# Designing a nanobody against a Moraxella VapC toxin

The target is a type II toxin-antitoxin system VapC family toxin from Moraxella.

Target sequence: MTKLLIDTDVMIKLTRGNNQAIQLLNTYQKQHQLCVSSINRYELLIGSRNKSELKDLLELLTFFNTLSLNNEIAQMAEKLIIDYNLSHNLQLADALIASTALVNDVGLLSRNKKDFQYTDKINLISYPNS

Starting nanobody, numbered sequentially: QVQLVESGGGLVQAGGSLRLSCAASGRTFSRYDSGWFRQAPGKEREFVAAIRRSDGSTYYADSVKGRFTISRDNAKNTVYLQMNSLKPEDTAVYYCAAFVAIIYDGVVGFLVAYWGQGTQVTVSS

Backbone model:
């Protein structure tokens, strides 16, 4: 099964009970190994508002393969920041998420394709109606 | 691996009751939240009810609150849906599911690990 990296904005919609995100990810988990980057995990964990939500989130994340940061991803992210920060305002989190996708050779599912589409060679999977 | 087998569906008049059962097998069933979903012809599958594995808390779609009751017998690895005051709009295929729920303010997000085969419920007027 091909791996698919799920961006934080899609995961937020899932955790908030959005019907479209629920349907999409439940369909994709039949076709793909669903993944998150370390950065996606950190953003979701920081967004938890109480211990009950944190517990549910940690349990949900066991269904996702974590594509962990490593030296190659860090070096790629610096290269992307050099290439795209001044021209496109590429931010640290997005550079690391994009680099995770590039280094692991996986598609990235995101609601905000404009944040990634200028990145060379990224396989960006469009979220429906985006 | 988990296998889920539903039973108890059928034809019932509006205002009537049915009790659905879902017999689960597999050593990992206890790791999941359990629940019921339904799908009417031409519609998307929708959440009906959930019961948490951790504390037995229950959650319901607004359309069934007060009429449906979910329960779980851990000794029998069986999940039940008691459906009272049935309406024609409750007509659907009902699916048992094992899933991971994330619940905040009563709103249920979920990722389903296993589905049952479905059982038909038809409510006549």
């Amino acid at each position: 099964m091909t791996k698919l990296l799920i961006d934080t904005d899609v995961m937020i919609k899932l955790t908030r009970g959005n019907n479209q995100a629920i349907q999409l990810l439940n369909t994709y988990q039949k076709q793909h190994q669903l993944c998150v980057s370390s950065i996606n995990r950190y953003e979701l964990l920081i967004g938890s508002r109480n211990k009950s939500e944190l517990k549910d989130l940690l349990e949900l994340l066991t269904f996702f393969n974590t594509l962990s940061l490593n030296n190659e991803i860090a070096q790629m992210a610096e290269k992307l920041i050099i290439d795209y920060n001044l021209s496109h305002n590429l931010q640290l989190a997005d550079a690391l998420i994009a680099s995770t996708a590039l280094v692991n050779d996986v598609g990235l599912l995101s609601r905000n394709k404009k944040d990634f589409q200028y990145t060379d060679k990224i396989n960006l999977i469009s979220y429906p109606n985006s | 691996q988990v296998q889920l087998v539903e039973s108890g569906g059928g034809l019932v008049q509006a205002g009537g009751s049915l009790r659905l059962s879902c017999a689960a097998s597999g050593r990992t069933f206890s790791r999941y939240d359990s629940g019921w979903f339904r799908q009417a012809p031409g519609k998307e599958r929708e959440f009906v009810a959930a019961i948490r594995r951790s504390d037995g808390s229950t959650y319901y779609a607004d359309s069934v609150k007060g009429r449906f009751t979910i329960s779980r017998d851990n000794a029998k690895n069986t999940v039940y849906l008691q459906m009272n005051s049935l309406k024609p709009e409750d007509t659907a295929v009902y699916y048992c599911a094992a899933f991971v729920a994330i619940i905040y303010d009563g709103v249920v997000g979920f990722l389903v690990a296993y589905w049952g085969q479905g059982t038909q419920v038809t409510v006549s007027s």

All structures and binding outcomes here are computed predictions, not measurements.

## 1. Y32I + V100Y + L111H

The nanobody's Y32 (CDR1), V100 and L111 (both CDR3) all meet target F63, with V100 also touching E59 and L60, and L111 touching L25, N26, Q29 and F64. What happens when all three change?

Result: The variant ranks far lower, with no reliable pose. A bulky tyrosine and a polar histidine may disturb this largely hydrophobic patch, but their effects cannot be separated.

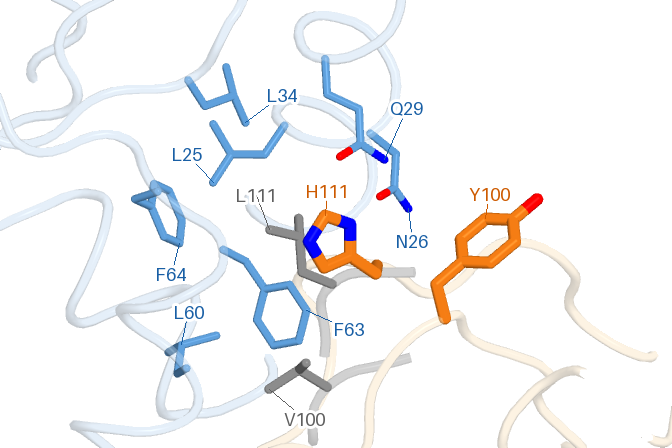
L111H and V100Y near target L25, L60, F63 and F64, with old side chains gray, new ones orange and target residues blue. The close-ups each come from a single predicted structure, whose polar contacts are dashed; the text follows the consensus of the predictions, so the two can differ.

## 2. A101I

In CDR3, A101 only grazes target D56. How does a larger, branched side chain fare?

Result: It ranks far lower and cannot be placed confidently. So slight an original contact does not explain this.

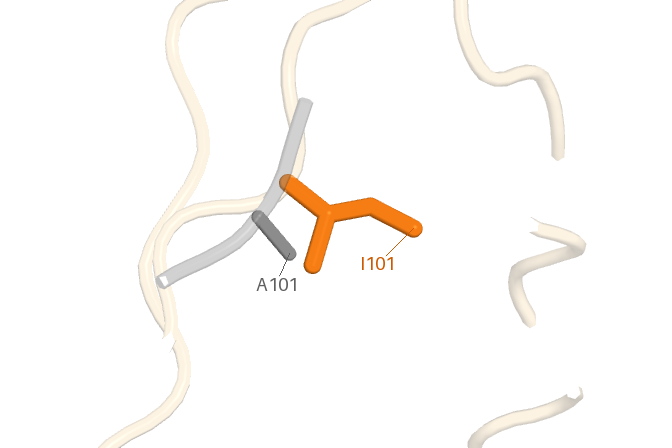
A101I, with no target residue close enough to draw.

## 3. I103V

CDR3's I103 hydrogen-bonds to target D56 through its backbone. Does losing one carbon matter?

Result: The ranking holds about level, and the starting design remains the current lead. Valine keeps the bond, which needs no particular side chain, and nanobody Y104 picks up target R16.

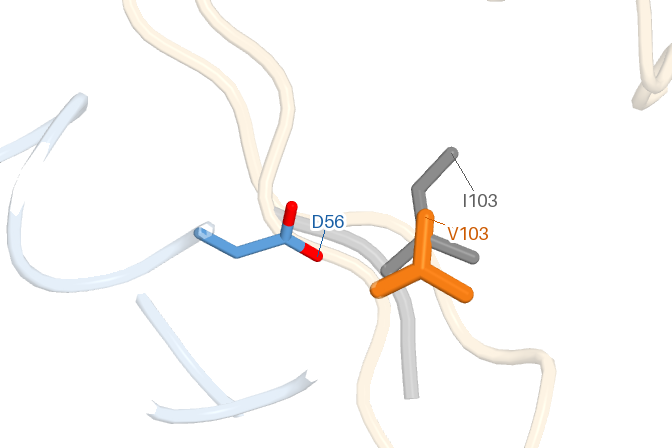
I103V beside target D56.

## 4. R53F

R53 in CDR2 forms a salt bridge with target E59. What does an uncharged ring do here?

Result: The variant ranks about the same and is set aside. F53 makes no lasting contact, suggesting that the bridge contributes little.

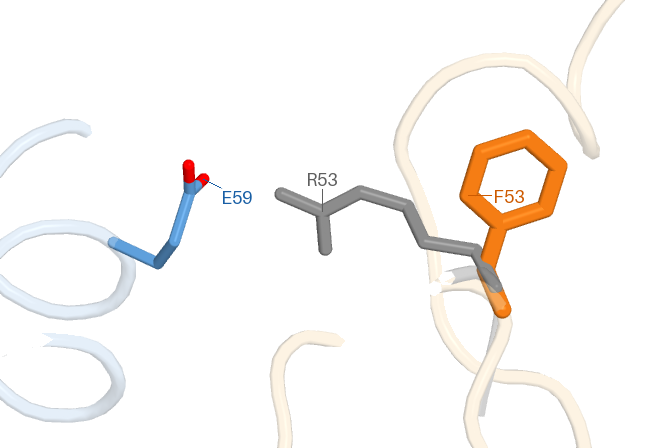
R53F beside target E59.

## 5. R52N + S54D + F110P

In CDR2, R52 pairs with target D56 and S54 brushes K55, while CDR3's F110 rests on target I22 and bonds to N26 through its backbone. What follows from replacing them together?

Result: This set ranks far lower, without a dependable pose. Possible causes include the lost positive charge, a new acid near an acidic helix, and proline's constraint on the backbone.

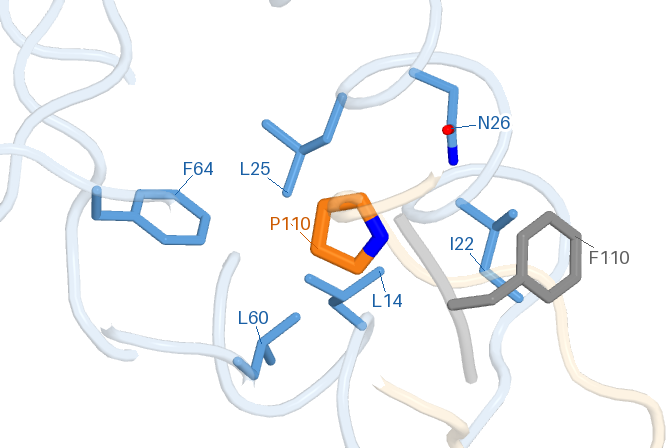
F110P overlaid on the earlier pose, near target I22, L25 and N26.

## 6. F99M + I103V + D105G

Within CDR3, F99 and D105 have no steady contacts, and I103 has its backbone bond to target D56. How do these three substitutions combine?

Result: They rank higher and become the current lead. V103 keeps the bond, M99 and G105 still lack steady contacts, and nanobody I102 gains target E53. Since I103V alone is neutral, the other two probably contribute, perhaps by easing the loop's shape or removing a negative charge near target acids.

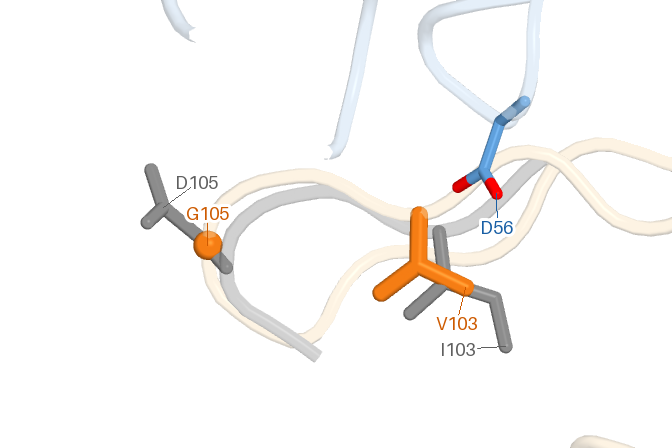
I103V and D105G with target D56.

## 7. R53I + G109N + A113G

Nanobody R53 pairs with target E59. In CDR3, G109 skims target L14, T15, G17 and I22, and A113 lies against F63. What is the joint effect?

Result: The variant ranks far lower, in a shifted pose. N109 meets target I22, but I53 loses E59, G113 loses F63, and nanobody I102 leaves E53, D56 and L57. Adding a side chain at 109 may displace the loop, though it is not tested alone.

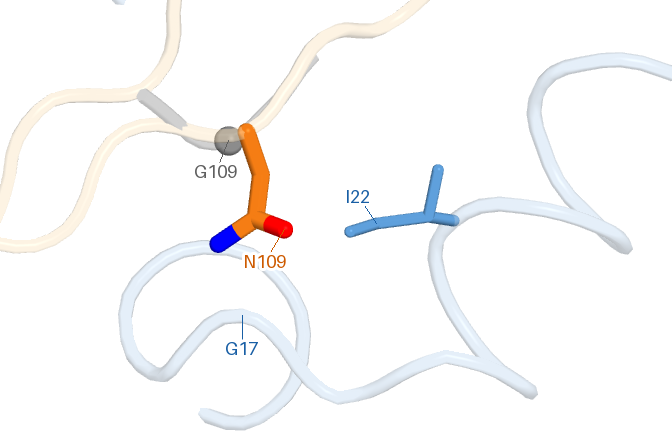
G109N near target G17 and I22, with the old binder overlaid on the new pose.

## 8. A101I

Nanobody A101 still only grazes target D56. How does isoleucine behave in the current lead?

Result: Again it ranks far lower. I101 gains no real contact, while nanobody I102 trades target E53 for L60, and Y104 trades R49 for T15 and a bond to E53's backbone. The effect seems indirect, acting through loop shape.

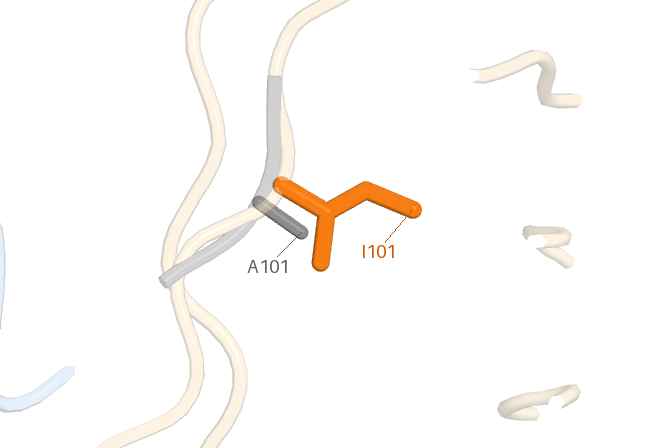
A101I, with no target residue within drawing range.

## 9. R53K + Y104E + G109L

Nanobody R53 pairs with target E59, Y104 in CDR3 lies against R49, N50 and E53, and G109 skims the region around T15. Where do these replacements lead?

Result: No trustworthy pose emerges, and the variant ranks far lower. Lysine keeps the charge, so likelier causes are glutamate repelling target E53 or leucine crowding the surface.

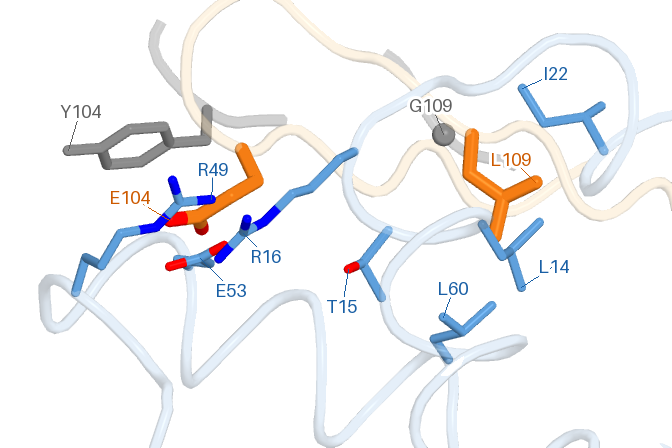
G109L and Y104E overlaid on the earlier pose, near target T15, I22, R49 and E53.

## 10. R52K + L111R

Nanobody R52 pairs with target D56, and L111 nestles among L25, N26, L60, F63 and F64. What do lysine and arginine do here?

Result: The pair ranks far lower. The pose moves, with K52 bridging target D56 and E59, and R111 touching L14, L60 and F64 and bonding to Q29. Placing a charge among hydrophobic residues may cost more than the new bonds return.

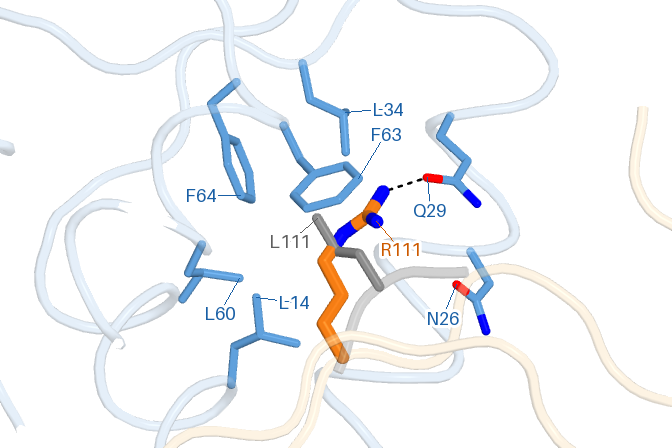
L111R among target L14, Q29, L60, F63 and F64.

## 11. Y104M

The ring of nanobody Y104 contacts target R49, N50 and E53. How does a flexible chain compare?

Result: Methionine ranks lower. It touches target T15, E53 and L57, while nanobody I102 swaps E53 for L60. Tyrosine's broad ring or its hydroxyl probably suits this partly polar surface better.

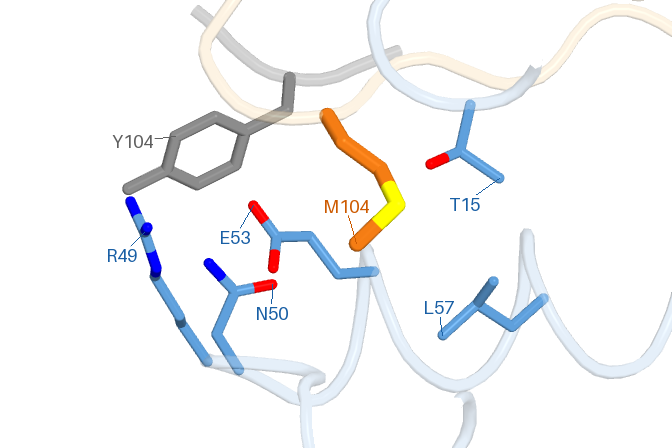
Y104M near target T15, R49, N50, E53 and L57.

## 12. R52W + L111T

Nanobody R52 has its salt bridge to target D56, and L111 its patch around L60, F63 and F64. What comes of two uncharged replacements?

Result: The ranking is essentially unchanged, so the current lead stays. In a shifted pose, W52 hydrogen-bonds to target D56, and T111 touches I22 and bonds to L14's backbone. These contacts may compensate, so neither original residue appears indispensable.

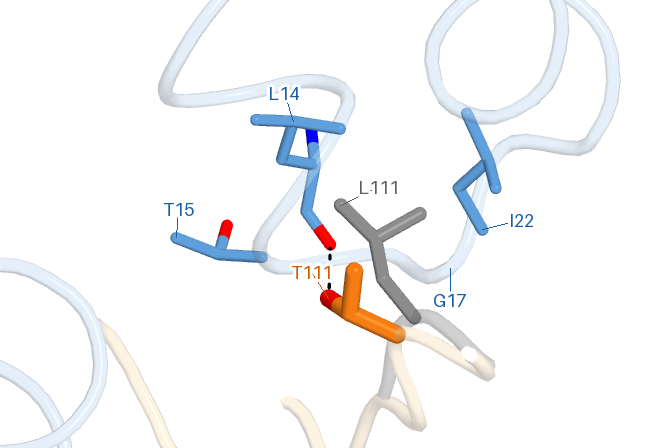
L111T near target L14, T15 and I22, with the old binder overlaid on the new pose.

## 13. V100I + A101I

Nanobody V100 contacts target E59, L60 and F63, and A101 grazes D56. What happens with isoleucine at both?

Result: This variant ranks higher and takes over as the current lead. The pose shifts, I100 keeps target L60 and F63, and I101 still hardly touches D56. Nanobody I102 gains L60, and framework R45 bonds to N19. Adding V100I reverses the outcome of A101I, perhaps because the neighbors reshape the loop together. Variants 10 and 12 gain similar contacts without improving, so contacts alone do not explain it.

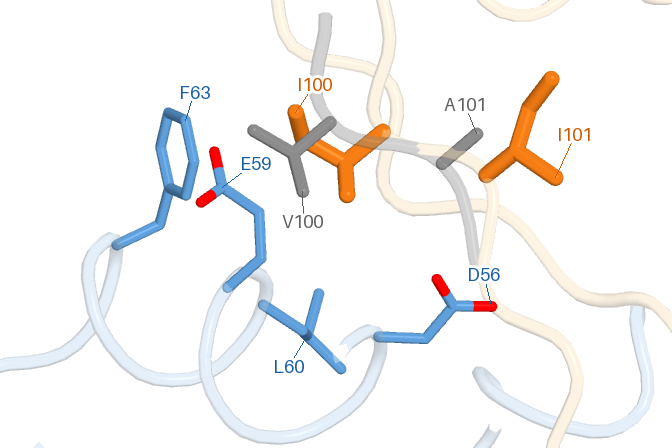
V100I and A101I near target D56, E59, L60 and F63.

## 14. V107S

CDR3's V107 leans on target R16. How does a small polar residue compare?

Result: Serine ranks higher, giving a new current lead. It keeps target R16, while nanobody V108 gains a backbone-to-backbone bond with G17 and R45 meets Q23, although I100 loses L60 and V103 loses E53. The smaller side chain may let the loop settle closer.

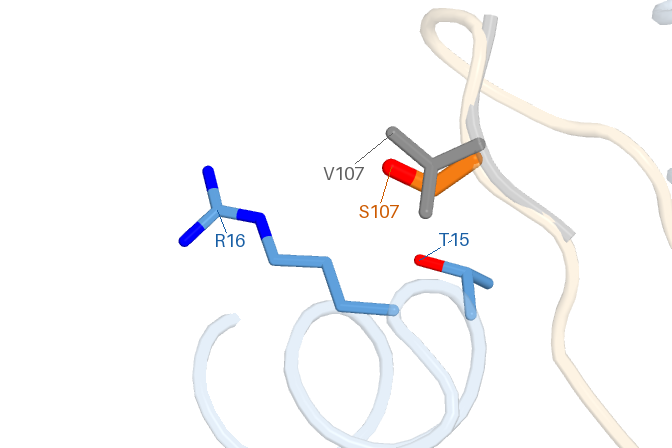
V107S beside target T15 and R16.

## 15. I100Y + S107F

Nanobody I100 rests on target F63, and S107 on R16. What do aromatic rings do at these sites?

Result: They rank far lower. Y100 touches target E59, L60 and F63 and bonds to D56's backbone, but the pose moves, F107 has no stable contact, and nanobody I102 loses D56 and L57. Either ring may be too bulky.

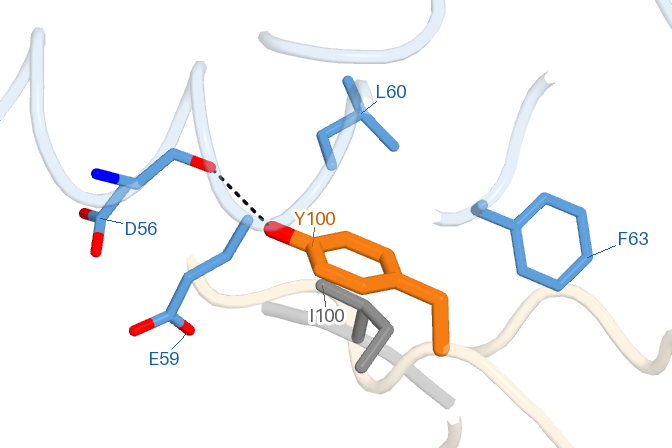
I100Y near target D56, E59, L60 and F63.

## 16. Y32I + Y104N + F110Y

Nanobody Y32 touches target F63, and F110 touches I22. Y104 now sits among target I12, T15, L44, G47, S48 and L57, bonding to L44's backbone. How does changing all three rings play out?

Result: The variant ranks far lower and shifts position. I32 keeps target F63, Y110 trades I22 for a backbone bond to N26, and N104 touches only R16. Emptying the tyrosine's pocket is a plausible cause, consistent with Y104M, though not isolated here.

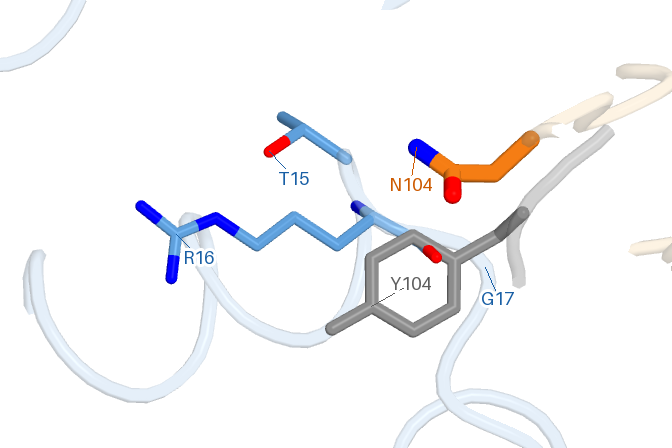
Y104N near target T15, R16 and G17, with the old binder overlaid on the new pose.

## What this target wants from a binder

Variant 14 is the best overall, carrying F99M + V100I + A101I + I103V + D105G + V107S. It ranks far higher than the start, with a confidently predicted interface.

Final sequence: QVQLVESGGGLVQAGGSLRLSCAASGRTFSRYDSGWFRQAPGKEREFVAAIRRSDGSTYYADSVKGRFTISRDNAKNTVYLQMNSLKPEDTAVYYCAAMIIIVYGGSVGFLVAYWGQGTQVTVSS

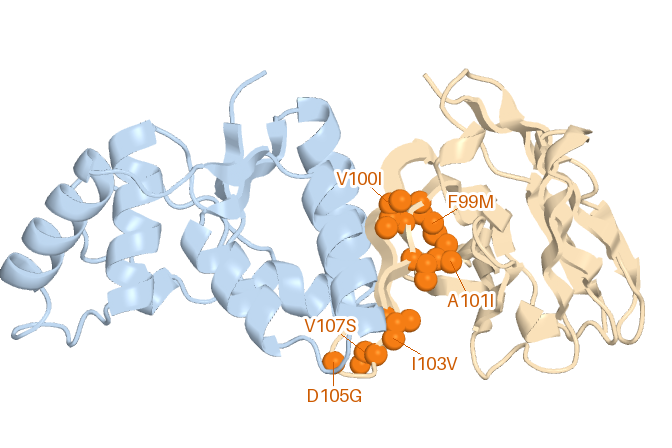
The final complex, with the target pale blue, the nanobody pale orange and changed side chains as orange spheres.

The predictions favor an interface carried by CDR3, with aliphatic side chains at nanobody 100, 102 and 111 against target L14, L57, L60, F63 and F64. They favor tyrosine at 104, in the pocket by target L44, and keep the rings of Y32 on target F63 and F110 on I22.

Small residues are favored at nanobody 105, 107 and 109, in a stretch whose backbone bonds to target T15, G17, R49 and E53. Nanobody R52 retains a salt bridge to target D56, while R53's bridge appears optional.

The predictions argue against replacing Y104 or using A101I without V100I. Less certainly, because these come only in combinations, they disfavor rings at 100 or 107, larger residues at 109, proline at 110, and histidine or arginine at 111.